Biochemist: This site on shikimate kinase mixes greasy side chains with charged ones and exposed backbone, so a binder has to cover the first without stranding the polar groups. How does a helical minibinder go about that?

The target: MSPCSLHIVTGGAGVGKSTFAKSLAVKHSAALLDSDTVTEPVVRAGLIGAGMSPEDRDSPDYKRLFRDAVYECLFQTAADNLSHVSVVIVGPFTRELTDPEWPQKLQTRFGIEPVIWYLTCDNEVRRQRIENRGNPRDQAKLIDWDQHVREAPVTKPAFQVNRIDTGS

The starting binder: QFLSAETFQLIIDLYERFNEAKAGGESDDEDFEEIERLVQLAMKGDAAAREELLELLRRYRAQ

Predicted complex (target, then binder):
Amino acid sequence: MSPCSLHIVTGGAGVGKSTFAKSLAVKHSAALLDSDTVTEPVVRAGLIGAGMSPEDRDSPDYKRLFRDAVYECLFQTAADNLSHVSVVIVGPFTRELTDPEWPQKLQTRFGIEPVIWYLTCDNEVRRQRIENRGNPRDQAKLIDWDQHVREAPVTKPAFQVNRIDTGS
Amino acid sequence: QFLSAETFQLIIDLYERFNEAKAGGESDDEDFEEIERLVQLAMKGDAAAREELLELLRRYRAQ
């Protein structure tokens, strides 16, 4: 029996993470843990309970209250399953990509060297993809696109990744 | 401008075969940089780059 694998699919909004991650999960018969879907019912309920918009994904309050918890839910789910099923985790991981020790932290936590995929595309291409997607959660990004771009992650991860440019 | 699922599968397979070869000491960082270049060209629809990727994959599978 082949050992299970851990994959992390990263990149900014609109770069095609979900489409690529589905292909990766099919190839590896892996569970797909997407930060945009897995925790959504709980996040929406929490936002409503806090008196916030259930569509908020970009405010400082959302990020402070939910970002780390969302990632931790994905990581705990992966840890519970890697003994018997491969896992693909999807999320921006903007802060983590700049930490040269992140791959080692993941290996320490999971006992598996992770495979990290980094998707990119031109800002104008991903803006159009986000706009065409029409997701209410993306409205803050579209309203102040220049600020979103200024807050974009590093253009070069701090460690070797499998890089895929999906549009330029 | 997303490529098809078939192209993603090719790219995934190539990176994974390369990483296996690197772990076995049979490939290096210069080979990785060439793979990244070819992947980027193939994602833009470069047919010659796609053929080079297919040839690399055949060589990895023959090992």

Structural biologist: The structures and binding outcomes are all predictions, with no measurements behind them. The binder's first helix lies across a helix and neighbouring strands of the target. Binder F8, I11, I12 and Y15 meet a patch that includes target F20, W117 and I164, while D13 and E16 reach target K27 and H28. The second helix adds F32, Q40 and M43. Each trial changes the parent, meaning the best design so far.

Biochemist: The first trial is A5Q/K22A. Is it predicted to bind worse than the parent?

Structural biologist: No, they are comparable, so the parent stays. In the first helix, Q5 forms a hydrogen bond to target S23, which alanine only grazes, while A22 gives up the lysine's bond to target Q160. The gain and loss may cancel, or both may matter little.

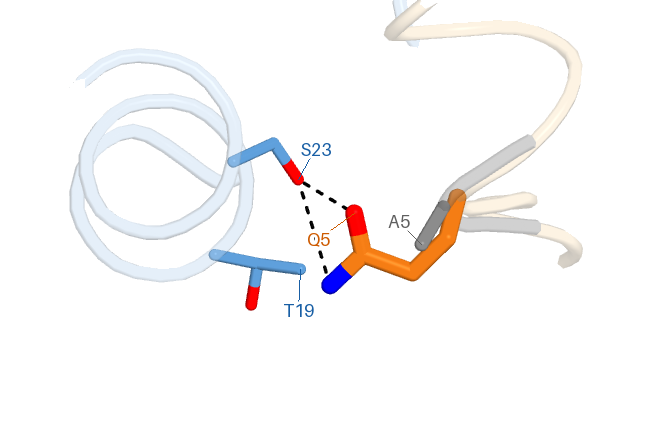
A5Q near target T19 and S23, with the old side chain gray, the new one orange and target residues blue. These views use one predicted model apiece and draw its polar contacts as dashes; the text follows the consensus of the predictions, so the two can differ.

Biochemist: Which way does predicted affinity move with Q9E/I12M/E16D?

Structural biologist: Sharply downward, with no reliable placement for the binder. All three sit in the first helix. In the parent, Q9 bonds to the backbone of target S23, I12 nestles among target F20, L24 and W117, and E16 bonds to target H28. An added charge, a more flexible chain or a shorter acid could each upset that fit.

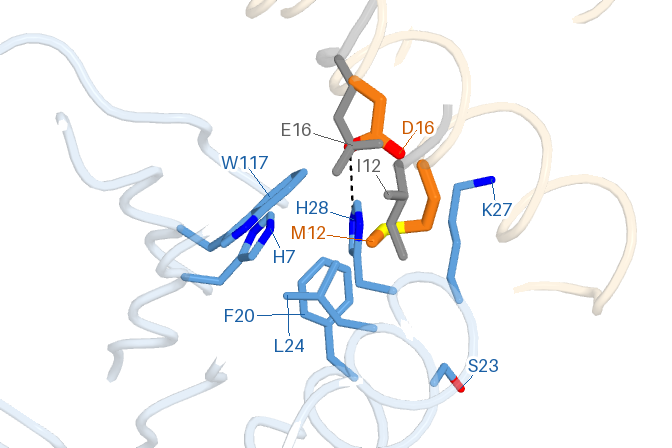
I12M and E16D, with target F20, L24, H28 and W117.

Biochemist: How does L3Y/K22R/K44R compare with the parent?

Structural biologist: It outperforms it in the prediction and becomes the new parent. In the N-terminal loop, Y3 rests against target T19, where leucine has no lasting contact. R22 keeps the bond to target Q160, and R44 in the second helix brushes target D165. The added ring contact may help, but the changes come together.

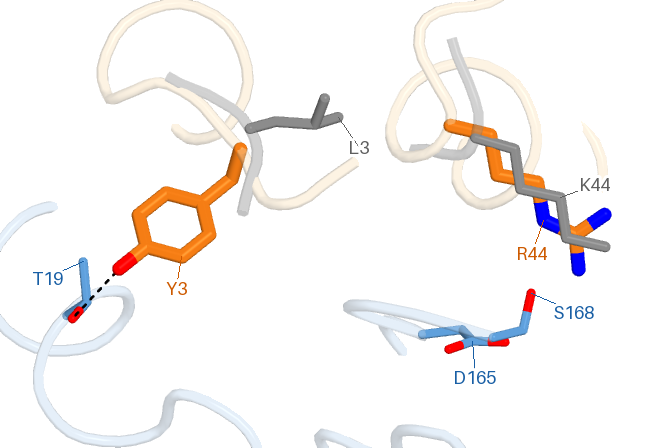
L3Y and K44R, with target T19, D165 and S168.

Biochemist: Is I11F/R22T predicted to be the better binder?

Structural biologist: No, far worse, and the complex cannot be modelled with confidence. The parent's I11 lies against target I164, where a phenyl ring may be too bulky. Threonine is also probably too short to reach target Q160 as R22 does.

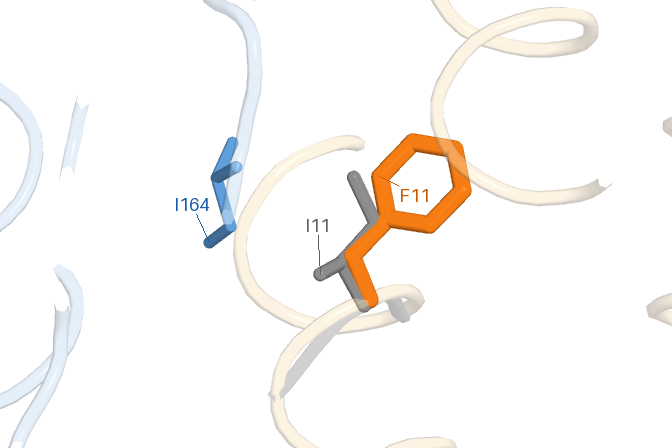
I11F beside target I164.

Biochemist: What does A5V/E16F/E36P do to the modelled strength of the complex?

Structural biologist: It weakens it greatly, leaving no dependable binding geometry. Binder A5 and E36 hardly meet the target, but phenylalanine cannot reproduce the bond from E16 to target H28. Proline, lacking a backbone NH, could also disrupt the second helix.

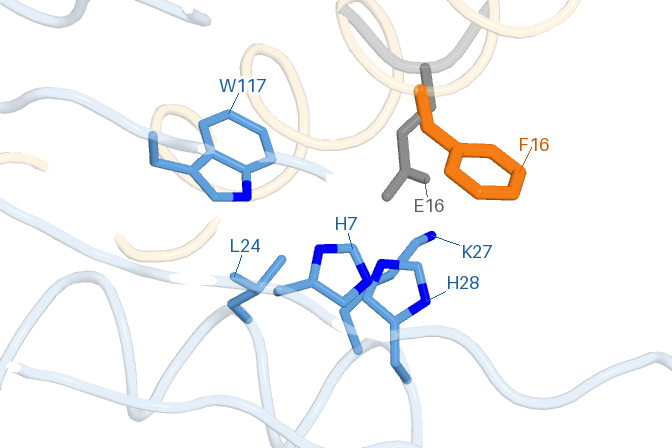
E16F, with target K27, H28 and W117.

Biochemist: Is M43N expected to bind worse than the parent?

Structural biologist: No, far better, and it is carried forward. Methionine in the second helix leans on target I164 and T166, whereas asparagine bonds to the backbone of target D165. A short amide seems well suited to that exposed backbone. The gain may also come from adjustments elsewhere: binder F2 settles onto target F20 and I164, Q9 switches its bond from target S23 to K27, and Y3 and F8 leave target T19.

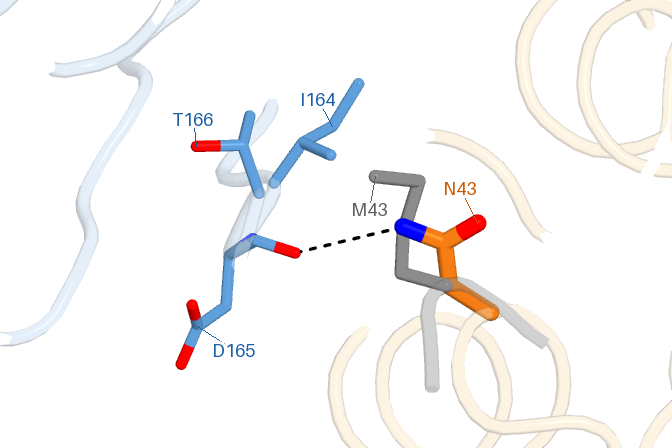
M43N, with target I164, D165 and T166.

Biochemist: Where does Q1D/Y15H/E16L take the predicted affinity?

Structural biologist: Far down, with no trustworthy placement. The parent's Q1, at the loop's tip, makes little contact. Its Y15, though, lies against target W117 and N162 and bonds to the backbone of target R163, which the shorter histidine may not reach. Leucine also cannot bond to target H28 as E16 does.

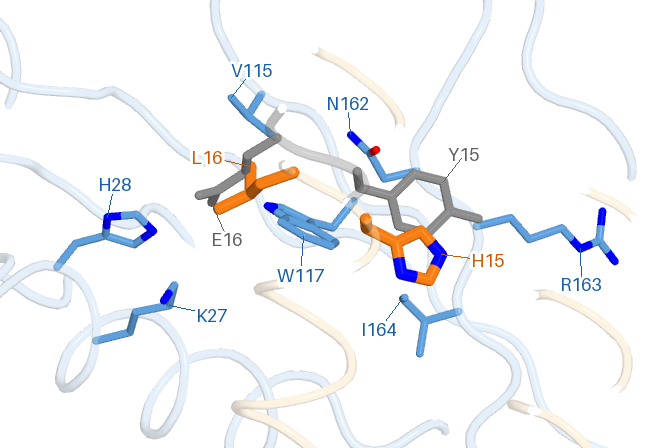
Y15H and E16L, with target H28, W117, N162 and R163.

Biochemist: How does Q1W measure up against the parent?

Structural biologist: The prediction matches it closely, so the change is not kept. Glutamine only skims target R129 and T166. Tryptophan spreads over target G16, T19, F20 and T166, and its backbone bonds to that of T166. More contact does not automatically mean better predicted binding.

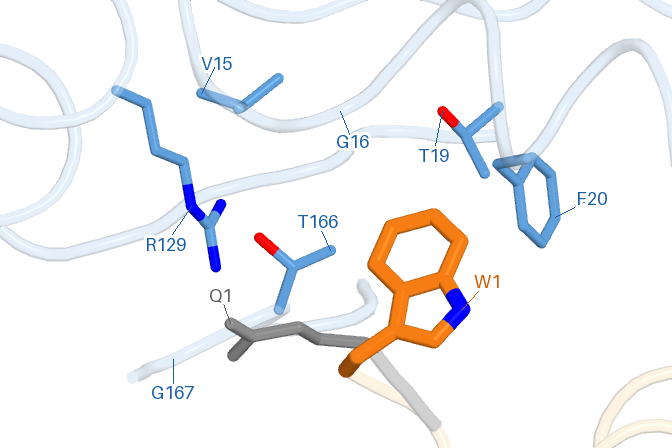
Q1W, with target G16, T19, F20 and T166.

Biochemist: Is F8Y/E16S predicted to bind better?

Structural biologist: No, much worse, and the binder's position is uncertain. The parent's F8 sits against target F20 and S23, where an added hydroxyl may be awkward. Serine is probably too short to replace E16 against target H28 and W117. Either could be responsible.

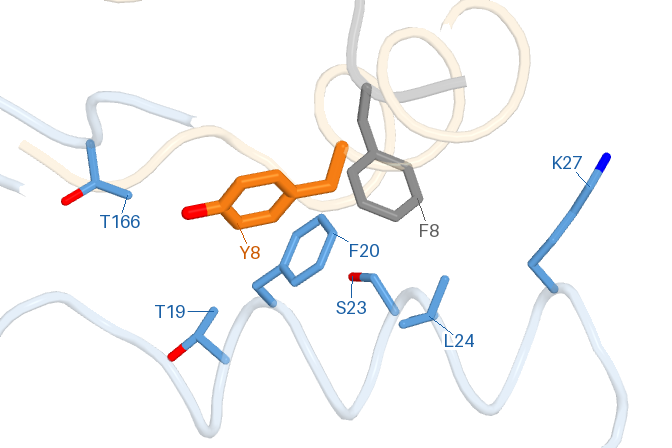
F8Y, with target T19, F20 and S23.

Biochemist: What effect does F8V/Y15N/E16Y have on the modelled complex?

Structural biologist: It weakens it severely, and no convincing arrangement emerges. The first helix loses the rings that cover target F20 and W117, while a bulky ring replaces the acid facing target H28. With so much altered, the blame cannot be divided.

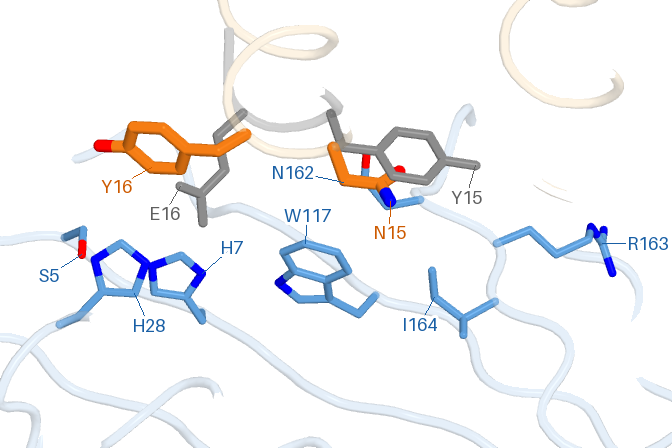
Y15N and E16Y, with target H28, W117, N162 and R163.

Biochemist: Is F18M/F32M a worse binder in the prediction?

Structural biologist: Yes, far worse. In the parent, F18 in the first helix grazes target Q160 and F32 in the second rests on it. M18 has no stable contact, and M32 only brushes target N162. The binder shifts, and F2 leaves target F20 and I164. The rigid rings may brace the helices in a way flexible methionines do not.

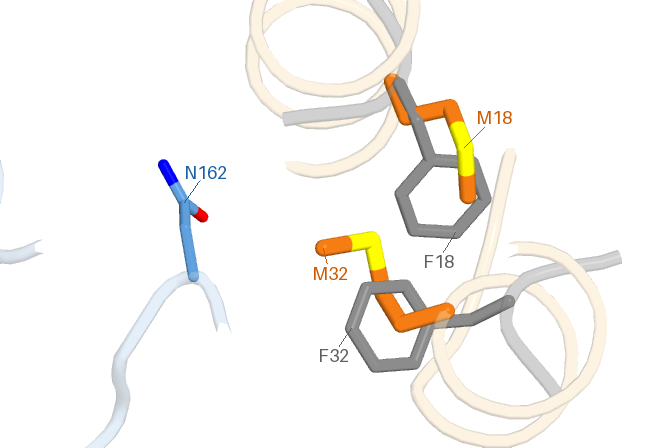
F18M and F32M near target N162, with the old binder laid onto the new pose.

Biochemist: Which direction does expected affinity go with Q1M/R22K?

Structural biologist: Steeply downward. M1 gains a backbone bond to target T166 and K22 still bonds to target Q160. However, the salt bridge that R22 makes with target E113 in this parent disappears, and binder I11 loses touch with target I164. Arginine's broad charged group may serve both neighbours better, though the change is not isolated.

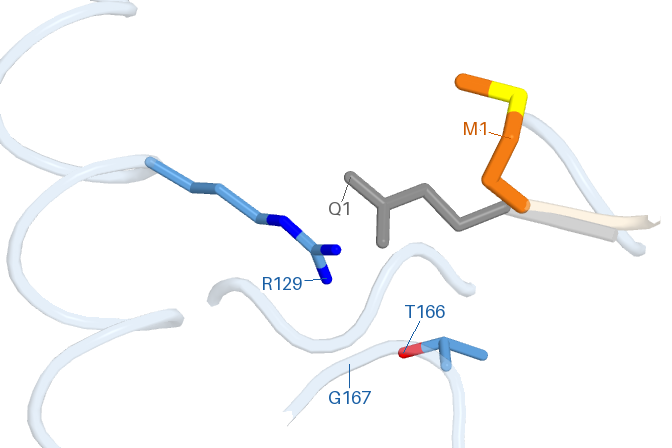
Q1M, with target R129 and T166.

Biochemist: How does Q1A/Q9M/A23L compare?

Structural biologist: It is predicted to fall far short of the parent. A1 stays as peripheral as glutamine. M9 lies against target K27 but cannot keep Q9's hydrogen bond. In the first helix, L23 presses on target E113, which alanine scarcely reaches. Binder E16 gains a salt bridge to K27, yet putting greasy groups against charged residues is plausibly a poor trade.

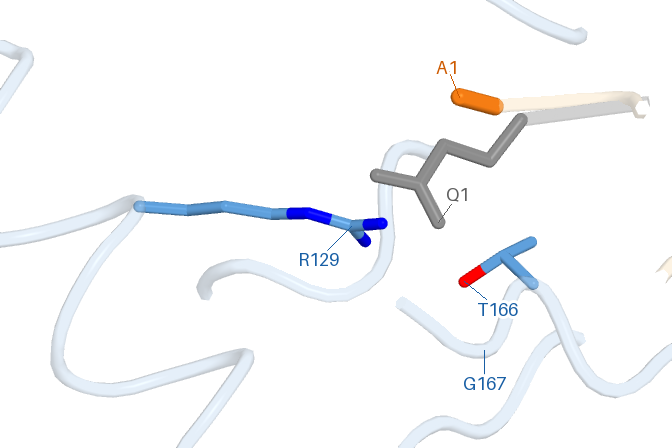
Q1A, with target R129 and T166.

Biochemist: Does the prediction make Y15F the better binder?

Structural biologist: No, far worse, with no credible placement. Only the hydroxyl is removed, the group that can bond to the backbone of target R163. I infer that this bond helps locate the first helix, and that a ring against target W117 is not enough.

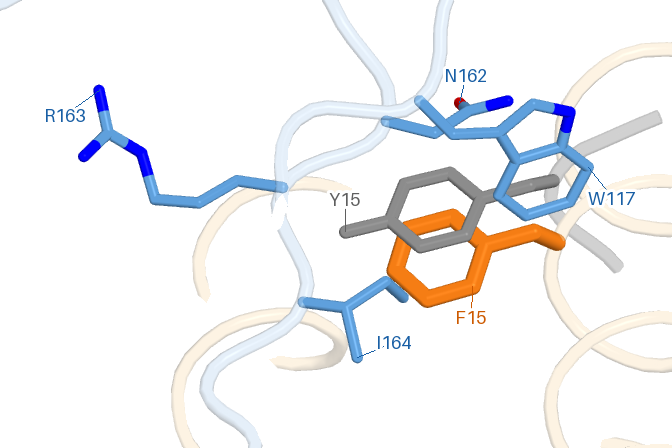
Y15F, with target W117, N162, R163 and I164.

Biochemist: What does F8Y/F18M/F32L do to predicted binding?

Structural biologist: It weakens it greatly. Y8 keeps target F20 but trades S23 for T19. M18 loses the ring's light touch on target Q160, and L32 only skims that residue. Binder F2 again leaves target F20 and I164. As with F18M/F32M, removing both rings is a plausible cause, although F8Y may contribute.

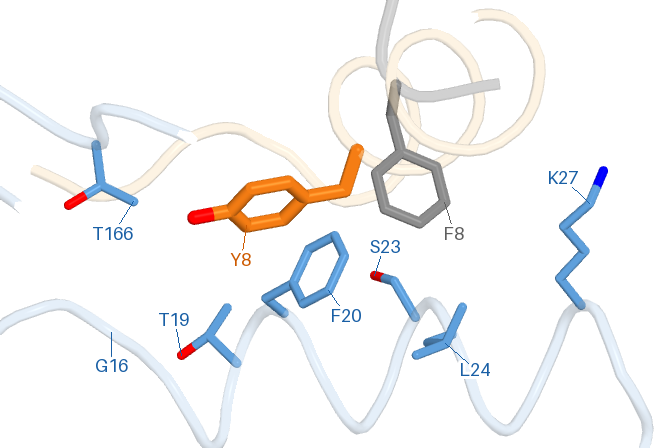
F8Y, with target T19, F20 and S23.

Biochemist: Is Q1S/F18Y predicted to be worse than the parent?

Structural biologist: No, it is better, and it takes over as parent. S1 makes a backbone bond to target T166 that Q1 lacks, while Y18 keeps a ring lightly touching target Q160. Tryptophan and methionine at position 1 make that same bond without a predicted gain, so the contacts do not fully explain this.

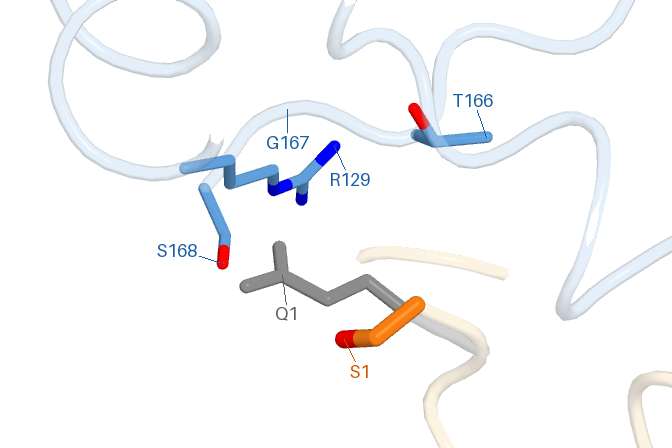
Q1S, with target R129, T166 and G167.

Biochemist: Which way does modelled affinity move with I35V?

Structural biologist: A long way down. Neither residue at this second-helix position has a persistent target contact, yet binder S1 loses its bond to target T166, F2 leaves target F20, and Q9 loses its bond to target K27, which pairs with binder E16 instead. Removing one carbon may alter the binder's internal packing and so the face it presents.

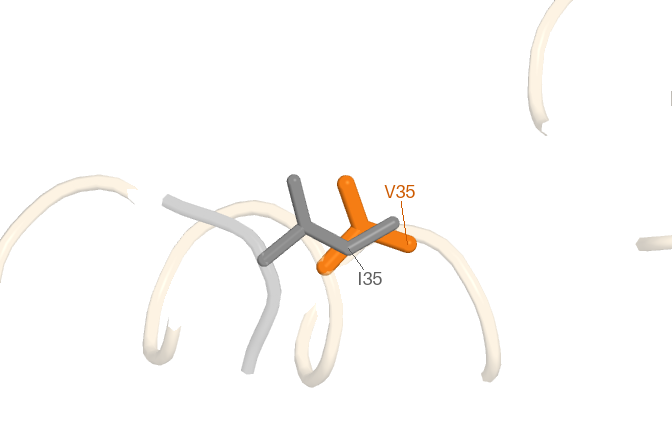
I35V, with no target residue close enough to draw.

Biochemist: How does Q9L/Y15F stand against the parent?

Structural biologist: Far below it in predicted affinity. L9 touches target S23 in place of the bond to K27. F15 still lies against target W117 and N162 but lacks the bond to the backbone of R163, and binder S1 and F2 lose their holds. That fits the result for Y15F alone, so the cost of Q9L is unclear.

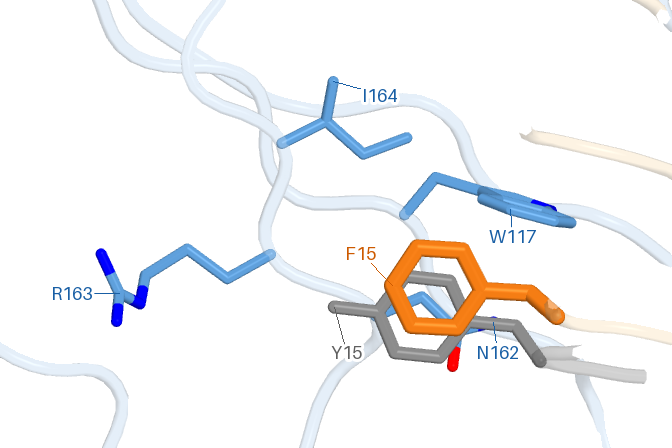
Y15F, with target W117, N162, R163 and I164.

Biochemist: Is F8I/F32Y predicted to bind better?

Structural biologist: No, far worse. Y32 keeps target Q160 and adds a bond to the backbone of target V161, and Y18 now bonds to Q160. But I8 keeps target F20 while losing S23, and binder S1 and F2 come away from their partners. The smaller side chain may seat the helix poorly, or the new bonds may pull the binder out of place.

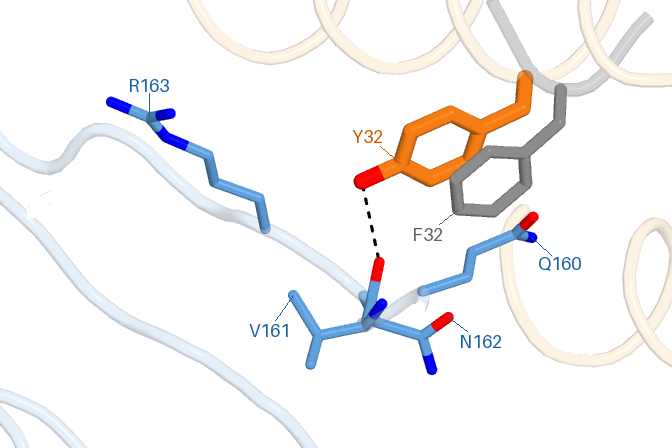
F32Y, with target Q160 and V161.

Biochemist: Which design comes out best overall?

Structural biologist: The one carrying Q1S/L3Y/F18Y/K22R/M43N/K44R. It is predicted to bind far better than the start, with a confidently modelled interface.

Its sequence: SFYSAETFQLIIDLYERYNEARAGGESDDEDFEEIERLVQLANRGDAAAREELLELLRRYRAQ

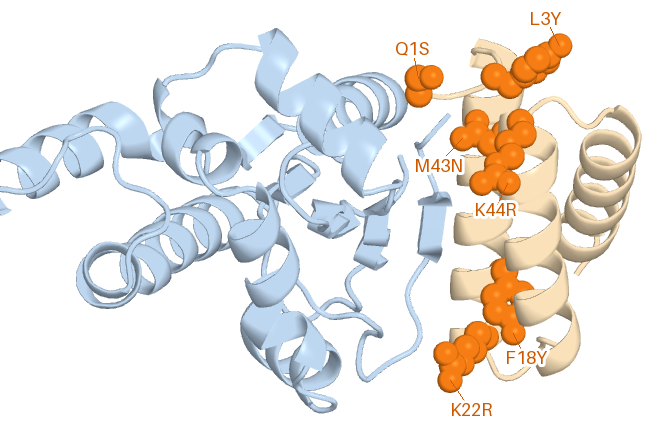
The final complex, with the target pale blue, the binder pale orange and side chains that differ from the start as orange spheres.

Biochemist: So what does this target want from a binder?

Structural biologist: The predictions favor a hydrophobic centre, with binder F2, F8, I11 and I12 covering target F20, W117 and I164, bordered by well-placed hydrogen bonds to the target's backbone. The clearest evidence comes from single changes: tyrosine at binder position 15, bonding to target R163, and asparagine at 43, bonding to target D165.

Around that centre they favor polar partners: binder Q9 and D13 for target K27, E16 for H28, N19 for N162, and R44 for D165. Near target Q160, they favor arginine at binder position 22 and rings at 18 and 32. These preferences are less certain, since those positions are either changed only in combination or never changed.

The predictions argue against removing the Y15 hydroxyl or trimming I35, even though I35 makes no steady contact with the target. More tentatively, avoid replacing E16, reshaping F8, I11 or I12, or swapping the rings at 18 and 32 for aliphatic chains. Added contacts alone are no guide, since several variants gain them and are still predicted to bind no better, or much worse.